# Designing a nanobody against RutC

The target was aminoacrylate peracid reductase RutC: MAREIIRVEPLSTYLDNWKAPTSAVTRHGDTVYVSGFPPFDPATGEVIDAPIERQTELVLEQMKLCLETAGSSLAHVLKCNVYCTSVEKFAAVNAVYKRYFPVDPPARIFVNVPAWPGHFDIEIDCVAAVK

The starting nanobody, numbered sequentially along its chain: QWQLVESGGGLVQAGGSLRLSCTASGFTRPIVTMGWYRQTAGNEREWVAFIFDSGTILYADSVKGRFTISRDNAKNTVYLQMNSLKPEDTAVYYCAAEVLDPDSLWGGLDEYWGQGTPVTVSS

Predicted structure:
Amino acid sequence: MAREIIRVEPLSTYLDNWKAPTSAVTRHGDTVYVSGFPPFDPATGEVIDAPIERQTELVLEQMKLCLETAGSSLAHVLKCNVYCTSVEKFAAVNAVYKRYFPVDPPARIFVNVPAWPGHFDIEIDCVAAVK
Amino acid sequence: QWQLVESGGGLVQAGGSLRLSCTASGFTRPIVTMGWYRQTAGNEREWVAFIFDSGTILYADSVKGRFTISRDNAKNTVYLQMNSLKPEDTAVYYCAAEVLDPDSLWGGLDEYWGQGTPVTVSS
């Protein structure tokens, strides 16, 4: 079965504009792979300047959009990788995150990283099954 | 001793409005969020709306555009304005506070619950 490249707008256009060598979503068989994204402001398409809770909401809404476009959902996520610039932010991130995964959450790693080139504090990627 | 004191529930016709309030006191650790869960008979509690100390607000998809959460910091009170109510909004609404667990290696949160406030929306 051939690997599929799935564009998800507007995120795929944002990746193109940033010249990122990254597909928003790939799918092979029953498995979906969703890239991490900066927290884009949906009104402007720029990386948002906002508290960590709003950044986390945006990256998880972007993930949800990607999953739904690829024939999956948050309920079918198998693994999340969470990357954040400060351990002091972990509790706030978890508070938002648990609203998206309230029951039987996926396998997870939560890792502190120093920074990205932009001025934001979180990305989340995932692997999921199709519905 | 901590307290979450809720008020504002009751019976209302579909299309109507109710306003819930919740006042927190006696917490010795930082509160990360305050807001509401709701529970129908035989089901698990589901989150409804929460506000962070930063001012960031989250709404469940089922209530976006109909419910508004707000905060009065002087009174340590949050409010849930529930408009355009539907029979499916019938539930017990629990005020909740999520408090930082300083001993968690993973940014864990302790959850604290009010007594629950019944809301009934009749058709």
């Amino acid at each position: 079965m051939a690997r599929e490249i799935i564009r998800v707008e507007p995120l795929s256009t944002y990746l193109d504009n940033w010249k990122a060598p990254t597909s928003a979503v790939t799918r092979h068989g029953d498995t979906v792979y969703v890239s991490g994204f900066p927290p884009f402001d949906p009104a402007t398409g720029e990386v948002i300047d906002a508290p960590i809770e709003r950044q986390t909401e945006l990256v998880l809404e972007q993930m949800k959009l990607c999953l739904e476009t690829a024939g999956s959902s948050l309920a079918h996520v198998l693994k999340c990788n969470v990357y954040c610039t400060s351990v002091e932010k972990f509790a706030a991130v978890n508070a938002v995150y648990k609203r998206y995964f309230p029951v039987d959450p996926p396998a997870r790693i939560f890792v502190n990283v120093p920074a990205w080139p932009g001025h934001f504090d979180i990305e989340i990627d995932c692997v999921a099954a199709v519905k | 001793q901590w307290q979450l004191v809720e008020s504002g529930g009751g019976l209302v016709q579909a299309g109507g409005s109710l306003r819930l309030s919740c006042t927190a006191s006696g917490f010795t650790r930082p509160i990360v969020t305050m807001g509401w869960y709701r529970q129908t008979a035989g089901n698990e509690r589901e989150w409804v709306a929460f506000i962070f100390d930063s001012g960031t607000i989250l709404y469940a998809d089922s209530v976006k555009g109909r419910f508004t959460i707000s905060r009065d910091n002087a009174k340590n009170t949050v409010y849930l304005q529930m408009n355009s109510l539907k029979p499916e909004d019938t539930a017990v609404y629990y005020c909740a506070a999520e408090v930082l667990d300083p001993d968690s290696l993973w940014g864990g949160l302790d959850e604290y619950w009010g007594q629950g406030t019944p809301v009934t929306v009749s058709s």

All structures and effects described here are predictions from a model, and none has been checked by experiment.

## CDR3 and the CDR2 loop

The first mutant, L109G/E111Y, was predicted to diminish binding greatly. In the starting nanobody, Leu109 rested against target Ala95, and Glu111 formed a salt bridge with target Lys98. The mutant could not be placed reliably on RutC. Removing a hydrophobic side chain and a complementary charge together probably cost too much, though their shares could not be separated.

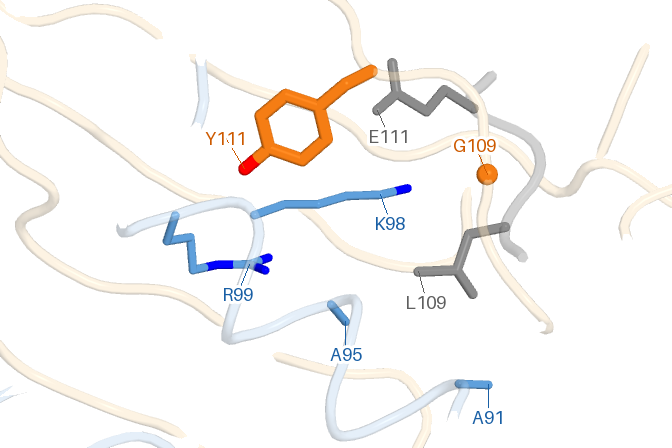
L109G/E111Y near target Ala95 and Lys98, with old side chains in gray, new ones in orange and target residues in blue. Here and below, any dashes link polar atoms that lie close in one sampled model; the text goes by what most predictions agree on, which may be fewer bonds.

For S54Y/G107S, also made from the start, predicted affinity was far lower. Binder Ser54 had hydrogen-bonded to target Glu53, and the Gly107 backbone to target Asn94. No dependable complex emerged, so crowding by the much larger tyrosine was only a possible explanation.

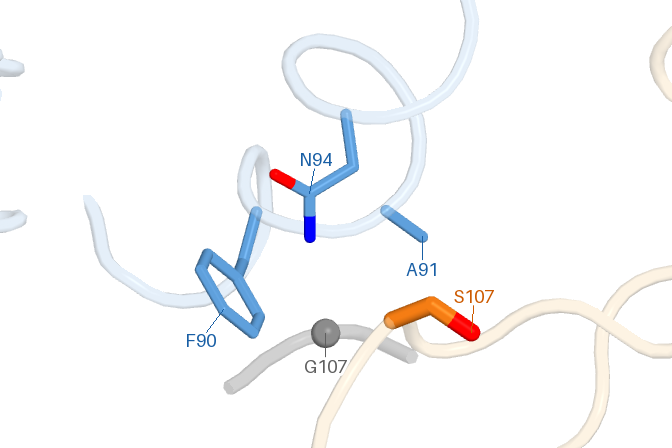
G107S beside target Phe90, Ala91 and Asn94.

The predicted effect of E98Y/G107I was strongly negative, leaving the starting sequence as the working design. Binder Glu98 had paired with both Lys98 and Arg99 of the target, salt bridges that a neutral tyrosine cannot make. That loss was a plausible cause, but without a trustworthy structure, a contribution from Ile107 remained possible.

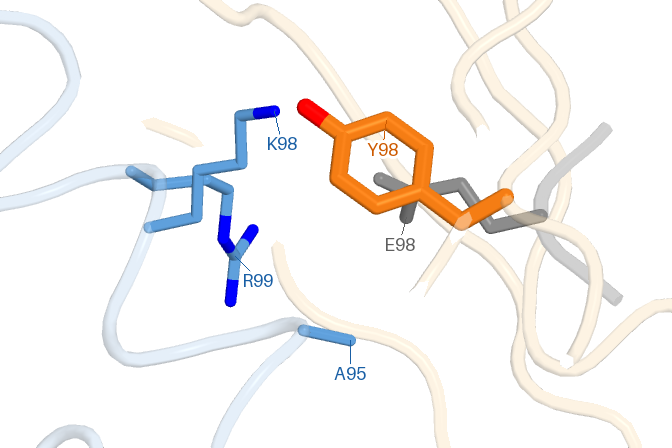
E98Y with target Ala95, Lys98 and Arg99.

I57P was predicted to boost binding, and this mutant became the working design. Binder Ile57 had made no consistent contact, and the proline only grazed target Glu57, so the contacts did not explain the gain.

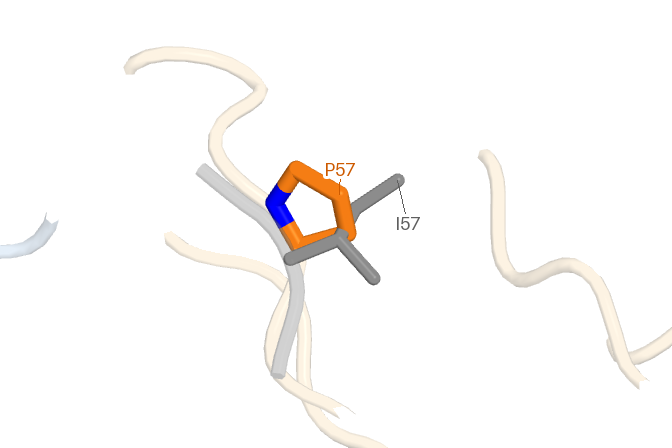
I57P, with no target residue near enough to be drawn.

With E98D/L100Y, predicted affinity was higher, and both changes were kept. The shorter Asp98 preserved the salt bridges to target Lys98 and Arg99, while binder Tyr100, like the leucine before it, only brushed target Ala91. Nearby, binder Leu109 gained a contact with target Asn94. CDR3 may have settled more closely against this helix, though neither change could be credited alone.

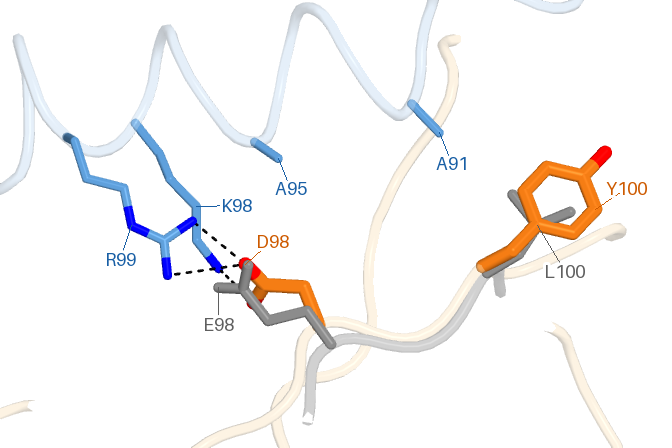
E98D/L100Y alongside target Ala91, Ala95, Lys98 and Arg99.

## Around target Ala91, Asn94 and Glu53

V32L/F52I was predicted to diminish binding sharply and was dropped. The ring of binder Phe52 had covered target Glu53, Ala92, Ala95 and Val96, whereas isoleucine reached only Glu53. Binder Leu32 kept valine's contact with target Ala91 and added Ala95, which apparently did not compensate. A patch of such small hydrophobic side chains may be best covered by a broad ring.

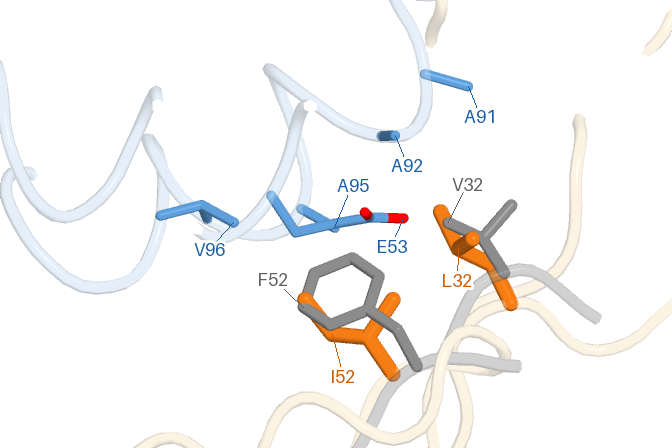
V32L/F52I among target Glu53, Ala91, Ala92, Ala95 and Val96.

W106F/G107E left predicted affinity about the same and was not adopted. Both binder positions kept their backbone hydrogen bonds to target Asn94. Phe106 added one to target Arg108, and binder Glu111 gained a salt bridge to target Arg99. Backbone contacts can survive a change of side chain, which may explain the tolerance. Glycine was evidently not essential at 107, shifting suspicion toward the changes that had accompanied G107S and G107I.

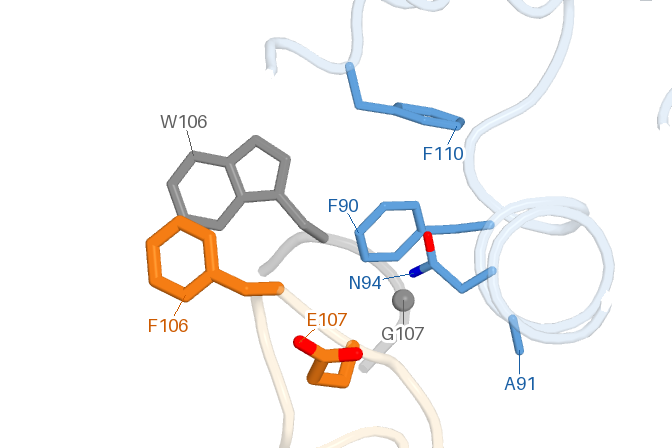
W106F/G107E near target Phe90, Ala91, Asn94 and Phe110.

Next came S54K/D98S, whose predicted effect was strongly negative. The model found no reliable arrangement for the complex, and the mutant was discarded. Lysine might have seemed a good partner for target Glu53, but it replaced a small hydrogen-bonding serine, while D98S removed the charge facing target Lys98 and Arg99. Both mutants lacking an acid at binder position 98 thus fared badly, although each carried a second change.

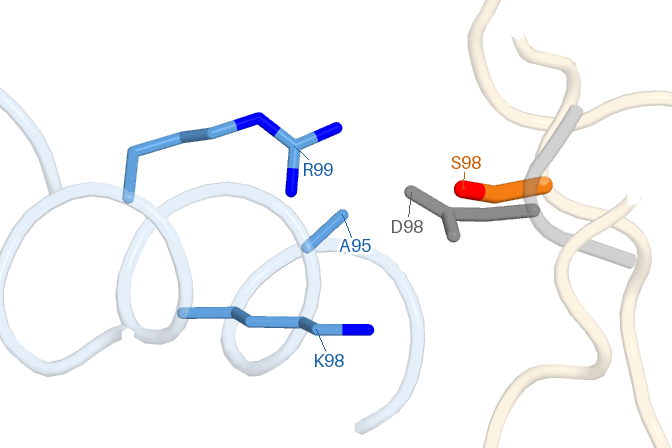
D98S with target Ala95, Lys98 and Arg99.

P57L/Y100E had an essentially neutral predicted effect, so the working design stayed as it was. Binder Leu57 remained at the fringe of target Glu57, and Glu100 sat more firmly against target Ala91 than tyrosine had. That such different side chains scarcely mattered suggested that both positions were peripheral.

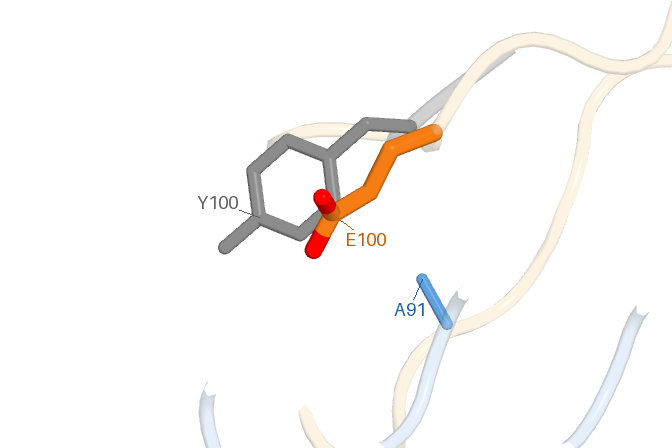
Y100E next to target Ala91.

The predicted effect of T33A/D53E was positive, and both changes entered the working design. Binder Thr33 had lightly touched target Ala95 and Arg99, and alanine retained only the former contact. Binder Glu53 just reached the target's own Glu53, where aspartate had had no steady partner.

The clearer differences lay elsewhere: binder Leu58 traded target Val96 for target Tyr100, and binder Glu111 gained a salt bridge to target Arg99. The benefit may have been indirect, although that same bridge had appeared with W106F/G107E without a net gain.

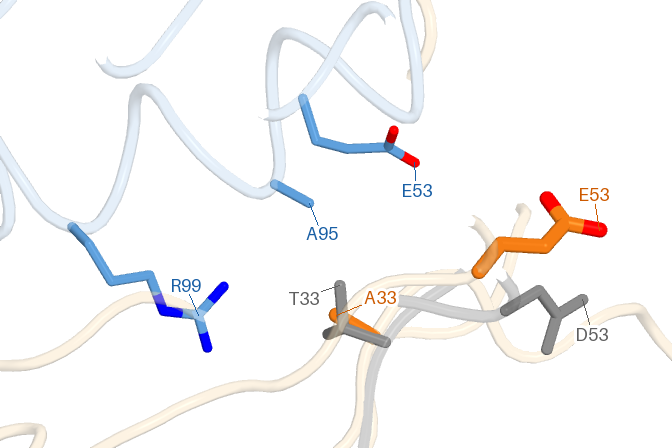
T33A/D53E with target Glu53, Ala95 and Arg99.

## Around target Arg99, Arg54 and Glu57

F50Y gave lower predicted affinity and was not kept. Binder Phe50 had lain against target Arg99, but tyrosine found no stable contact. Binder Trp47 also lost its hydrogen bond to that arginine's backbone, Asp98 lost its salt bridge to the side chain, and Leu58 slipped from target Tyr100 back to Val96. A single added hydroxyl seemed to unsettle the whole group around Arg99.

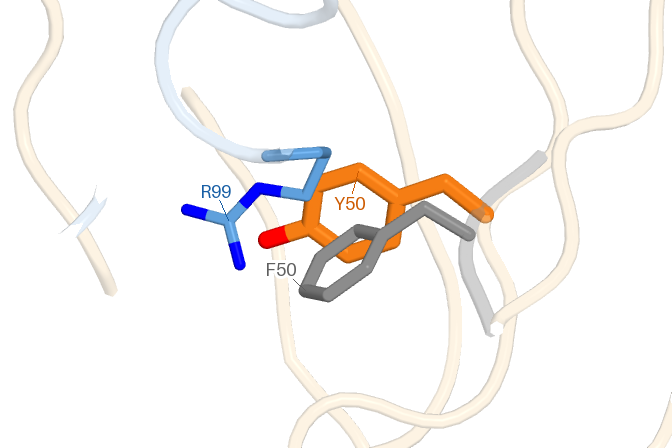
F50Y beside target Arg99.

F50Q/L58Y was predicted to diminish binding severely and was set aside. Binder Gln50 hydrogen-bonded to target Arg99 and the Ala95 backbone, but the ring contact was gone, as were the hydrogen bonds from binder Tyr37 and Trp47 to Arg99. Leu58 had spanned target Glu57, Arg99 and Tyr100, whereas Tyr58 lay against Glu53, Arg54 and Glu57. The new polar bonds were probably a poor exchange for nonpolar surfaces enclosing the arginine.

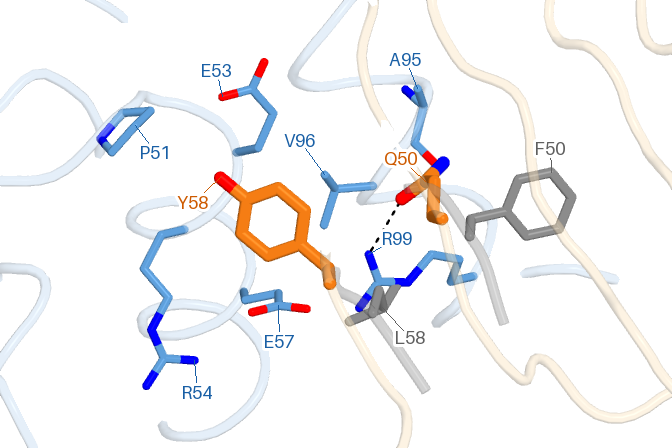
F50Q/L58Y among target Glu53, Arg54, Glu57, Ala95 and Arg99.

For L58T/W106L, predicted affinity was much lower, and neither change was retained. Binder Thr58 hydrogen-bonded to target Glu57 but gave up leucine's packing against Glu57, Arg99 and Tyr100. Binder Leu106 still made the backbone bond to target Asn94, so the shorter, more polar residue at 58 was the likelier cause.

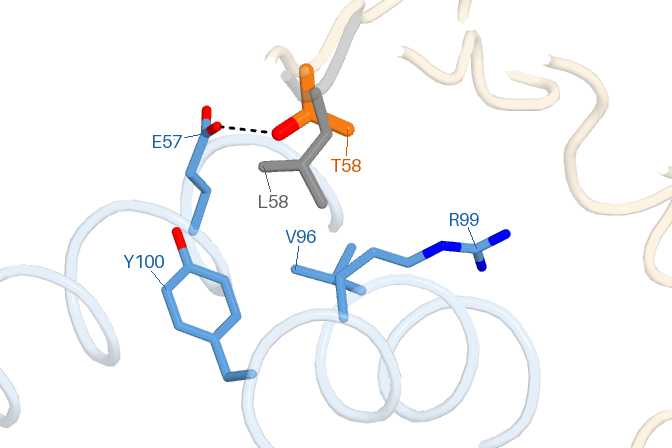
L58T with target Glu57, Val96, Arg99 and Tyr100.

S54D/P57T made little difference to predicted binding and was not carried forward. Binder Asp54 stayed against target Pro51 and swapped serine's hydrogen bond to Glu53 for one to the Arg54 backbone, while bringing its negative charge close to target Glu53. Binder Thr57 hardly met target Glu57, and Thr56 shifted onto that residue from Glu53 and Arg54. Gains and losses may have roughly cancelled.

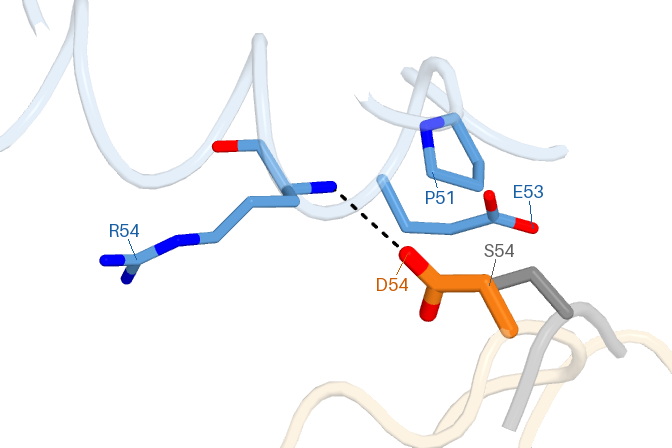
S54D near target Pro51, Glu53 and Arg54.

V32W/T56Y had a large negative predicted effect. Binder Tyr56 kept threonine's contacts with target Glu53 and Arg54, reached Glu57, and hydrogen-bonded to both Arg54 and Glu57. However, binder Trp32 met target Ala92 instead of Ala91, and binder Tyr37 lost its hydrogen bond to target Arg99. The contacts did not fully explain so large a drop, though the added bulk may have shifted the nanobody.

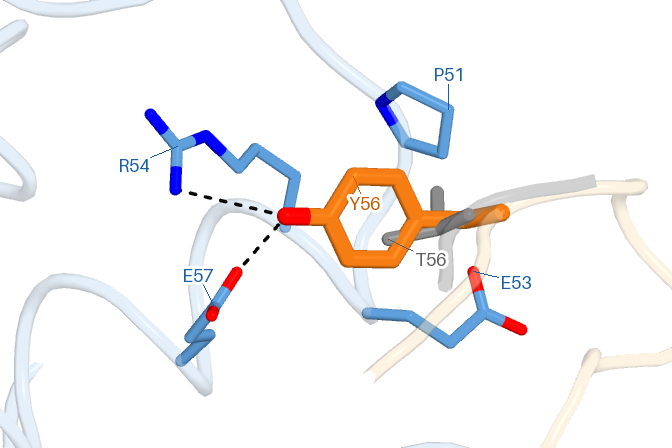
T56Y alongside target Pro51, Glu53, Arg54 and Glu57.

## The whole interface

The best design carried T33A/D53E/I57P/E98D/L100Y, and its predicted affinity was far higher than that of the start: QWQLVESGGGLVQAGGSLRLSCTASGFTRPIVAMGWYRQTAGNEREWVAFIFESGTPLYADSVKGRFTISRDNAKNTVYLQMNSLKPEDTAVYYCAADVYDPDSLWGGLDEYWGQGTPVTVSS

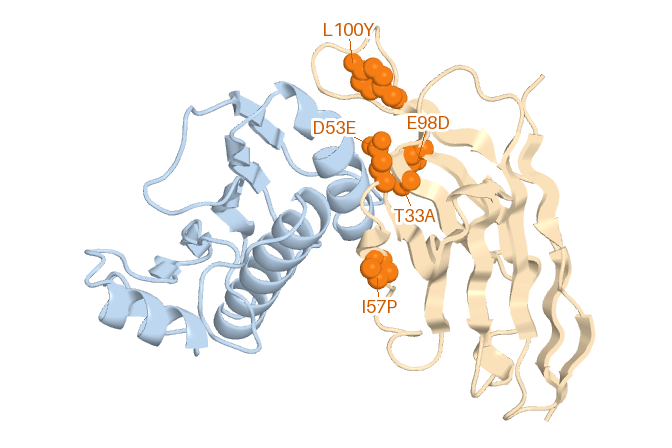
The final complex, with the target in pale blue, the binder in pale orange and side chains that differ from the start as orange spheres.

Above all, the predictions favored a binder that surrounded target Arg99 and matched the positive charge there and on Lys98. That meant phenylalanine at binder position 50, leucine at 58, hydrogen bonds from framework Tyr37 and Trp47, and acids at 98 and 111. They also favored hydrophobic cover for target Ala91, Ala95 and Val96, supplied by binder Val32, Phe52 and Leu109. Of these preferences, only the one for Phe50 was isolated by a single change.

Binder positions 106 and 107 held target Asn94 through their backbones and, like 57 and 100, allowed some variety. The predictions went against mutants that removed the CDR3 acids, put polar groups at 50 or 58, lost the ring at 52, or placed large side chains at 32, 54 or 56. Extra hydrogen bonds did not rescue mutants that weakened the contacts around target Arg99.